Client: A tryptophan sits in a helix of my target, the CdiI immunity protein domain-containing protein from Paenibacillus, with acidic side chains nearby. I have a 91-residue minibinder that lays two helices across this site.

Target sequence: MSKSKNLDTYKWFISGYFNISYRWNELEMAINNFIEYEEKKEVEKLLAEVNFIKELGDWEYLRKVNIETAEIYYDEDRNKEFIRIMISVLTEKLKV

Starting binder: DEDEDVDEDSPEGQAIRRLLNRQMRKVSKYMLERVRRRARRHGLDRAGKRALVDFYLRRFMARQREVYGFGRVARKVRRKYRRKLYAAVDQ

The predicted pose of the binder on its target:
Amino acid sequence: MSKSKNLDTYKWFISGYFNISYRWNELEMAINNFIEYEEKKEVEKLLAEVNFIKELGDWEYLRKVNIETAEIYYDEDRNKEFIRIMISVLTEKLKV
Amino acid sequence: DEDEDVDEDSPEGQAIRRLLNRQMRKVSKYMLERVRRRARRHGLDRAGKRALVDFYLRRFMARQREVYGFGRVARKVRRKYRRKLYAAVDQ
Repeated sequence: MSKSKNLDTYKWFISGYFNISYRWNELEMAINNFIEYEEKKEVEKLLAEVNFIKELGDWEYLRKVNIETAEIYYDEDRNKEFIRIMISVLTEKLKV
Repeated sequence: DEDEDVDEDSPEGQAIRRLLNRQMRKVSKYMLERVRRRARRHGLDRAGKRALVDFYLRRFMARQREVYGFGRVARKVRRKYRRKLYAAVDQ
């Protein structure tokens, strides 16, 4: 996928499923909703994208993406934890 | 649709309307892209595209109503963006 679209599914998740109206303790619920309402292919893409974010390790880039896409103002430590939780939950749910 | 938890013309109702419109401006472009991608993948006709718009829009707005409790304002913003998104996917 081109650089302009390598976080496309992640951006949809934080704008449509886990946005400003959700609290931190509702993150797993938002991930479950995404899994329920999106095709498995899209769920796999989301997991691949958050793994890429972790591997890239450019947390300032992620911070900018979160602000620009969804007005999510997490600091670096919160963004690391956000990605860790997403990977953990998505990996567990896809082990079927 | 008779939620009367806030007066639409009050400062609170106007602020809520501005918030919802700002959120919808951001999310609607991603929503449109998701509808178009999914429609291409499955060969959906006009009715199918419109049904996807309804599905995503209802889910998004139902959550906003649950959290913020502005049912009448939320319904009006939903109708506005339904019309916009229908026009976009009809193209």

Consultant: That tryptophan is the target's W12. Every structure and binding effect I describe is predicted by computation, and none is measured at the bench. Each mutant is compared with the parent sequence, meaning the best design so far.

Client: What does R63K do, in the binder's second helix?

Consultant: It is predicted to improve binding. Arginine and lysine both lie against target Y22 and form a salt bridge with target E26. Lysine trades a hydrogen bond to the backbone of target S21 for packing on that residue, while binder Q23 gains a hydrogen bond to it. The slimmer cation may fit better. K63 joins the parent sequence.

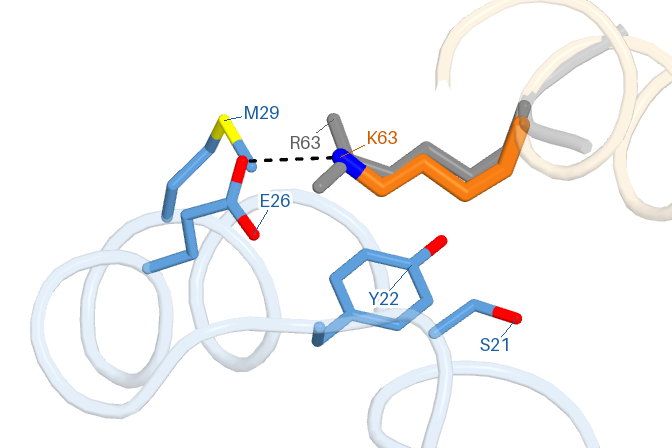
R63K beside target S21, Y22 and E26, with the old side chain gray, the new one orange and target residues blue. Here and below, any dashes link polar atoms that lie close in one sampled model; a bond that most other predictions lack is treated as absent in the text.

Client: And R59Y, one turn earlier?

Consultant: Predicted binding is about the same, so R59 stays. Both side chains rest on target Y17 and Y37. Tyrosine gives up a hydrogen bond to the backbone of target G16 and makes one to target N33, possibly an even exchange.

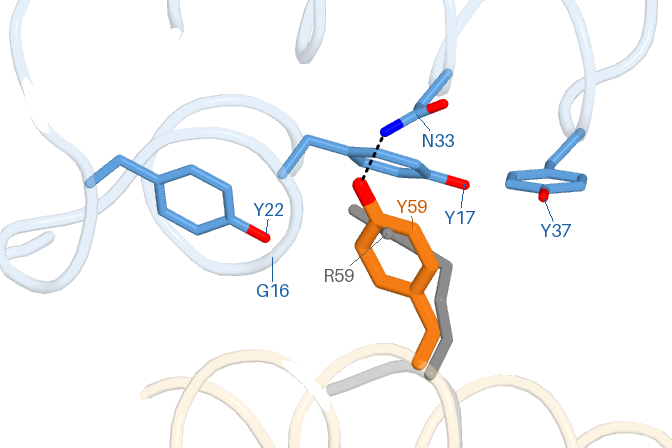
R59Y with target G16, Y17, N33 and Y37.

Client: How about V27A, in the first helix?

Consultant: That mutant is a poorer predicted binder. Alanine still touches target S15, as valine does, but probably fills the space less well. Binder R38 also loses a hydrogen bond to the backbone of target Y37.

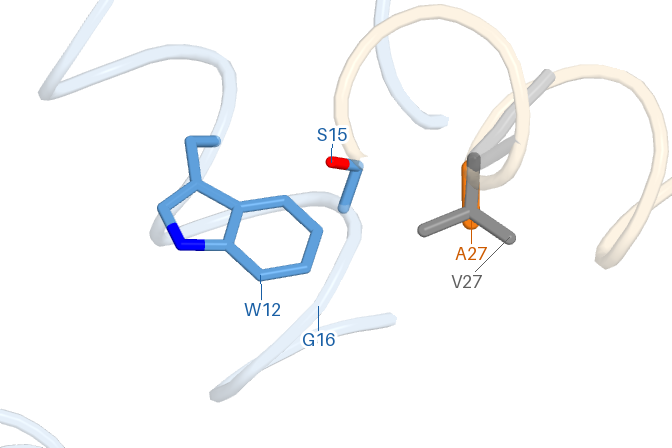
V27A near target W12, S15 and G16.

Client: What about Q23M, in the same helix?

Consultant: The modelled interface improves, and M23 is carried forward. Glutamine sits against target I20 and hydrogen-bonds to target S21, whereas methionine only grazes those residues and target N19. Its own contacts hardly explain the gain. Binder Y68 now hydrogen-bonds to that serine, so the benefit may be indirect.

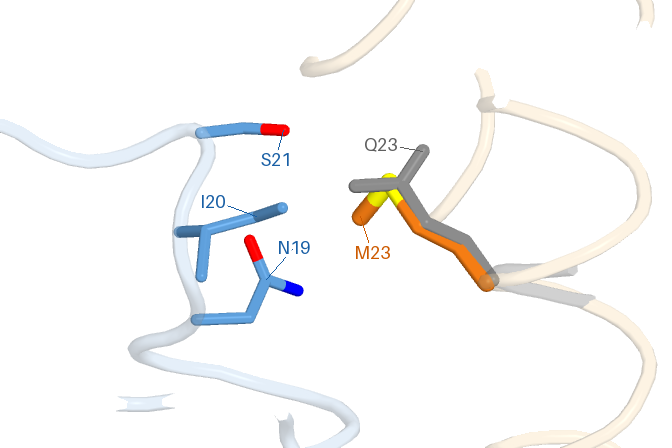
Q23M alongside target N19, I20 and S21.

Client: What does the charge reversal E33R do, further along that helix?

Consultant: The prediction is essentially unchanged, and E33 stays. Glutamate has no lasting target contact, while arginine forms a salt bridge with target D8. Binder R34 and R37 already pair with that aspartate in the starting design, so another cation may add little.

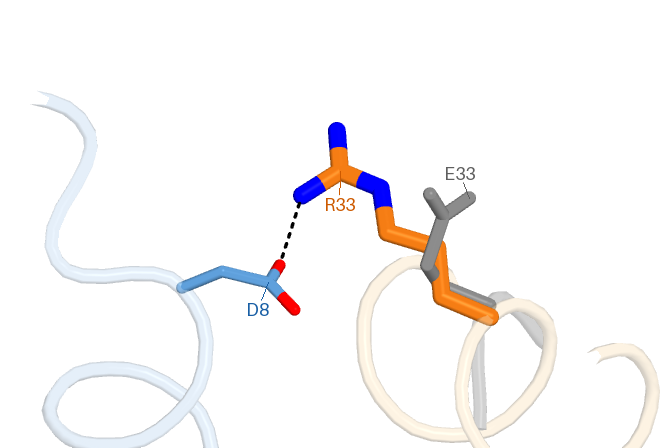
E33R and target D8.

Client: And R59M, in the second helix?

Consultant: It comes out level with the parent sequence and is not kept. Here arginine leans on target Y37, and methionine reaches target Y17 as well. Binder Y68 loses its hydrogen bond to target S21, which may offset the added packing.

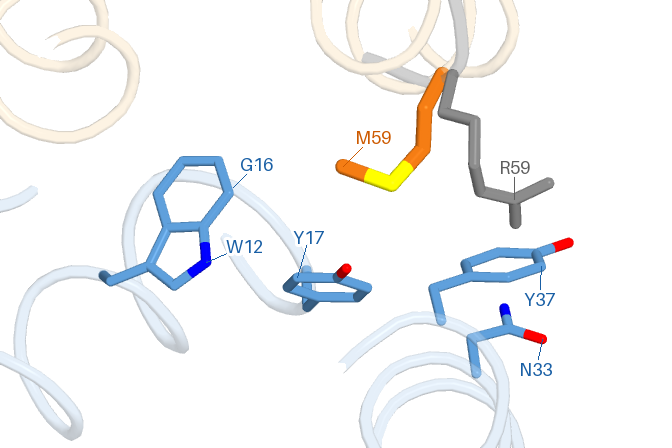
R59M with target Y17, N33 and Y37.

Client: How does V67E fare, further along the second helix?

Consultant: It is predicted to impair binding. Valine only brushes target S21. Glutamate makes fuller contact there but brings a negative charge near target E26, and the repulsion plausibly outweighs the packing.

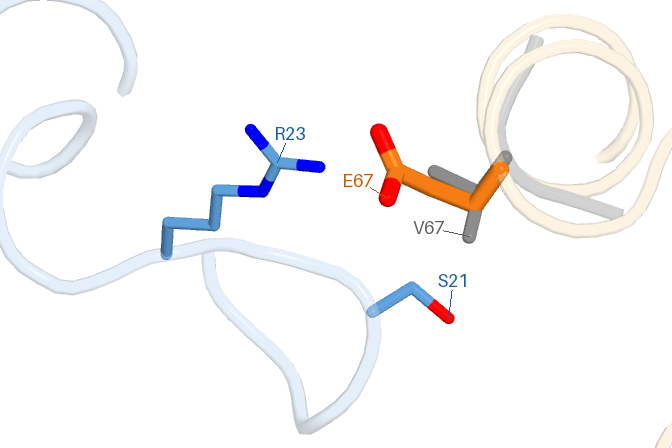
V67E near target S21 and R23.

Client: What happens with K63Y?

Consultant: The modelled interface deteriorates sharply. Tyrosine keeps the contacts with target S21 and Y22, but the salt bridge to target E26 becomes a hydrogen bond. This suggests that a bulky neutral donor cannot stand in for a positive charge here.

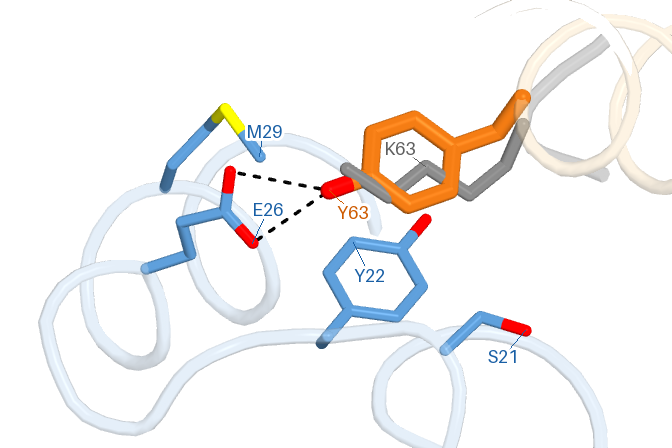
K63Y beside target S21, Y22 and E26.

Client: And R38V, in the first helix?

Consultant: That swap is predicted to diminish binding. Arginine lies along target E39 and forms a salt bridge with it, while valine makes no lasting target contact. It is presumably too short to reach this acidic loop, and it has no charge to offer.

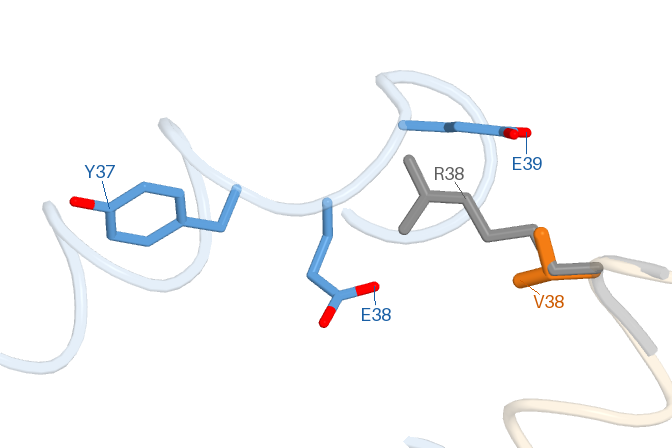
R38V with target Y37, E38 and E39.

Client: What about Y56F, in the second helix?

Consultant: Predicted binding holds steady, and Y56 stays. The ring still meets target W12, but the hydrogen bond to target E38 goes with the hydroxyl. Binder R38 picks up a salt bridge to that glutamate, which may compensate.

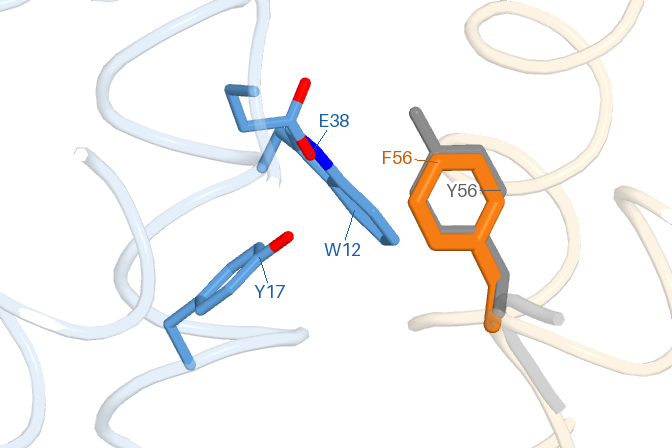
Y56F among target W12, Y17 and E38.

Client: How about L19F, in the first helix?

Consultant: The modelled interface is neither better nor worse, so L19 remains. Leucine scarcely reaches target I20, and phenylalanine settles against it. Extra hydrophobic contact with this loop residue seems to count for little.

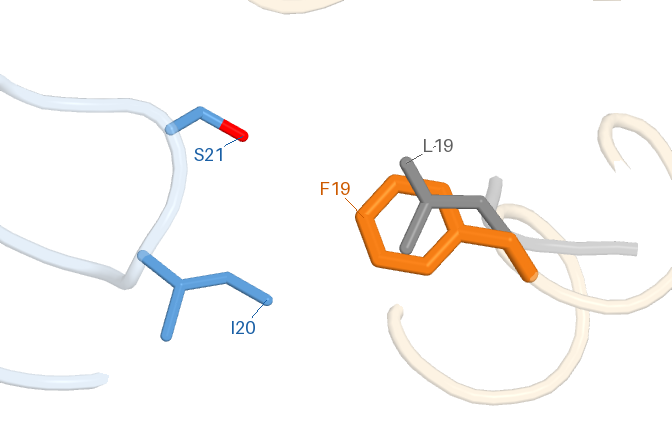
L19F near target I20 and S21.

Client: What does F60D do, in the second helix?

Consultant: It gives a far poorer predicted binder. Phenylalanine lightly touches target S15, G16 and N19, and aspartate still skims the latter two. Elsewhere, binder R37 loses its salt bridge to target E42, and binder Q64 its hydrogen bond to target S21. The ring may support the binder's own helix packing, and a partly buried charge would be costly, though both are inferences.

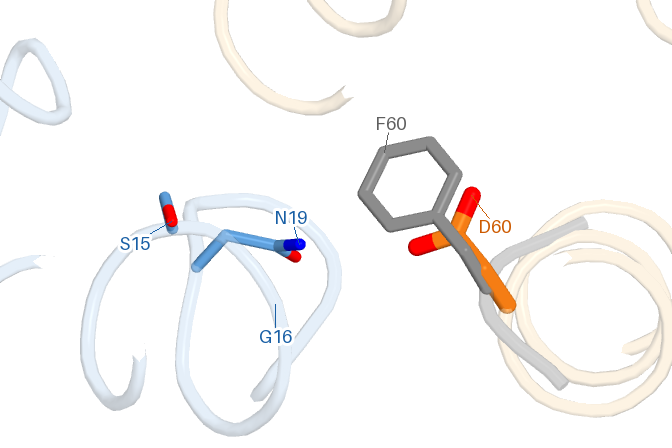
F60D with target S15, G16 and N19.

Client: And K63N?

Consultant: It is predicted to impair binding severely. Asparagine retains contact with target Y22 but loses both the packing on target S21 and the salt bridge to target E26. As with tyrosine, the missing charge is the likely cause.

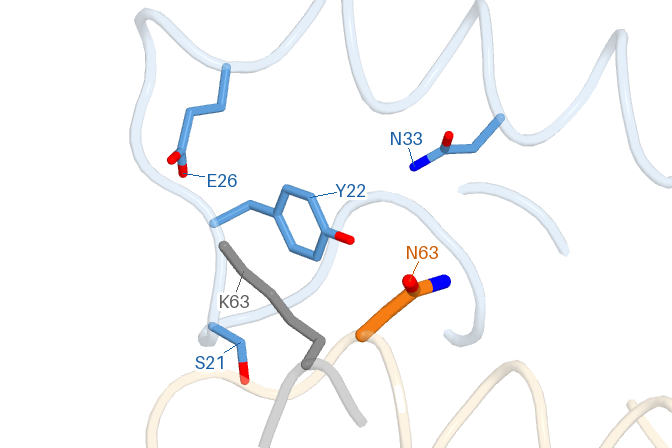
K63N beside target S21, Y22 and E26.

Client: How does Y30K fare, in the first helix?

Consultant: It is a comparable predicted binder, and Y30 stays. Both side chains lie against target K11 and W12, with lysine touching target S15 in place of T69. Its long carbon chain may replace much of the ring's packing.

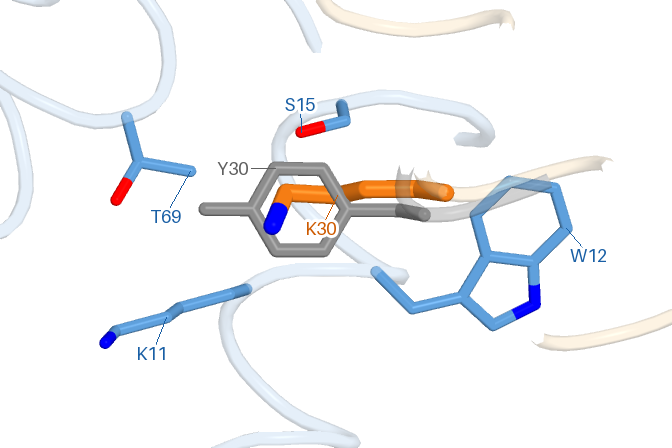
Y30K among target K11, W12, S15 and T69.

Client: What about V67I?

Consultant: The modelled interface deteriorates. Isoleucine, like valine, makes only glancing contact with target S21, so the contacts don't explain the result. Since glutamate also does worse, the position may have little tolerance for larger side chains.

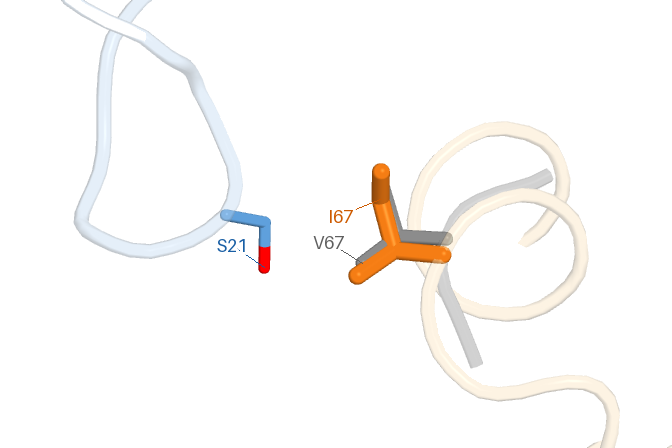
V67I and target S21.

Client: And R59F?

Consultant: It is predicted to boost binding, and F59 enters the parent sequence. Where arginine rests on target Y37 alone, phenylalanine spans target Y17, N33 and Y37. A rigid nonpolar ring may suit this aromatic patch better than flexible methionine does. Tyrosine reaches the same residues without a gain, perhaps because its hydroxyl is costly to take out of water, although that comparison involves an earlier parent sequence.

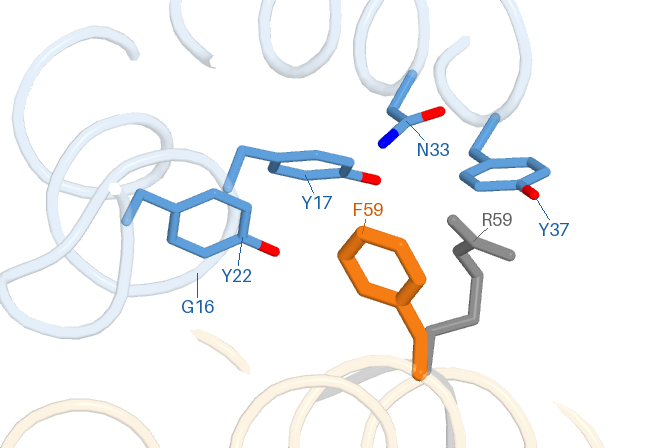
R59F with target Y17, N33 and Y37.

Client: Which design comes out best overall?

Consultant: The one carrying Q23M/R59F/R63K. It is a far better predicted binder than the start, and its interface is modelled with confidence.

Final binder: DEDEDVDEDSPEGQAIRRLLNRMMRKVSKYMLERVRRRARRHGLDRAGKRALVDFYLRFFMAKQREVYGFGRVARKVRRKYRRKLYAAVDQ

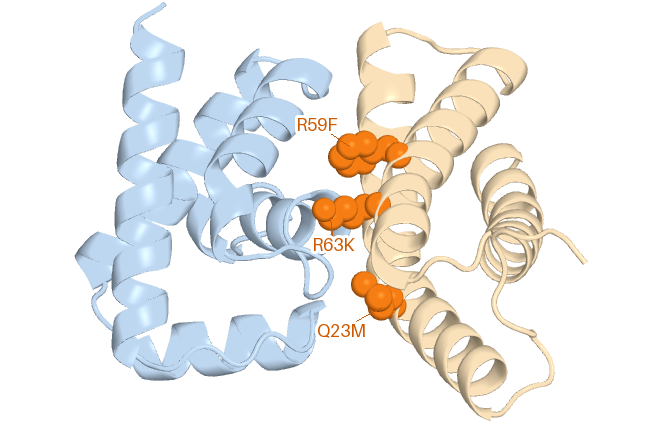
The whole final complex, with the target pale blue, the binder pale orange and the side chains that differ from the start as orange spheres.

Client: So what does this target want from a binder?

Consultant: On the binder's second helix, the predictions favor a positive charge at 63 facing target E26, with lysine ahead of arginine. They favor phenylalanine at 59 against target Y17 and Y37, along with keeping binder F60 and V67. At binder position 56, either tyrosine or phenylalanine serves against target W12.

On the first helix, they favor methionine at 23 beside target N19 and I20, valine at 27 against target S15, and arginine at 38 by target E38 and E39. Binder position 30 accepts tyrosine or lysine. In the final model, binder M31 and R34 also cover target W12, and binder R34, R37 and R41 pair with the target's acidic patch of D8, E39 and E42, though no swap tests those positions.

The swaps to avoid most are those putting neutral tyrosine or asparagine at binder position 63, or aspartate at 60. Shrinking 27, removing the arginine at 38 and enlarging 67 are also predicted to weaken binding. Added contacts at 19 or 33 bring no predicted gain.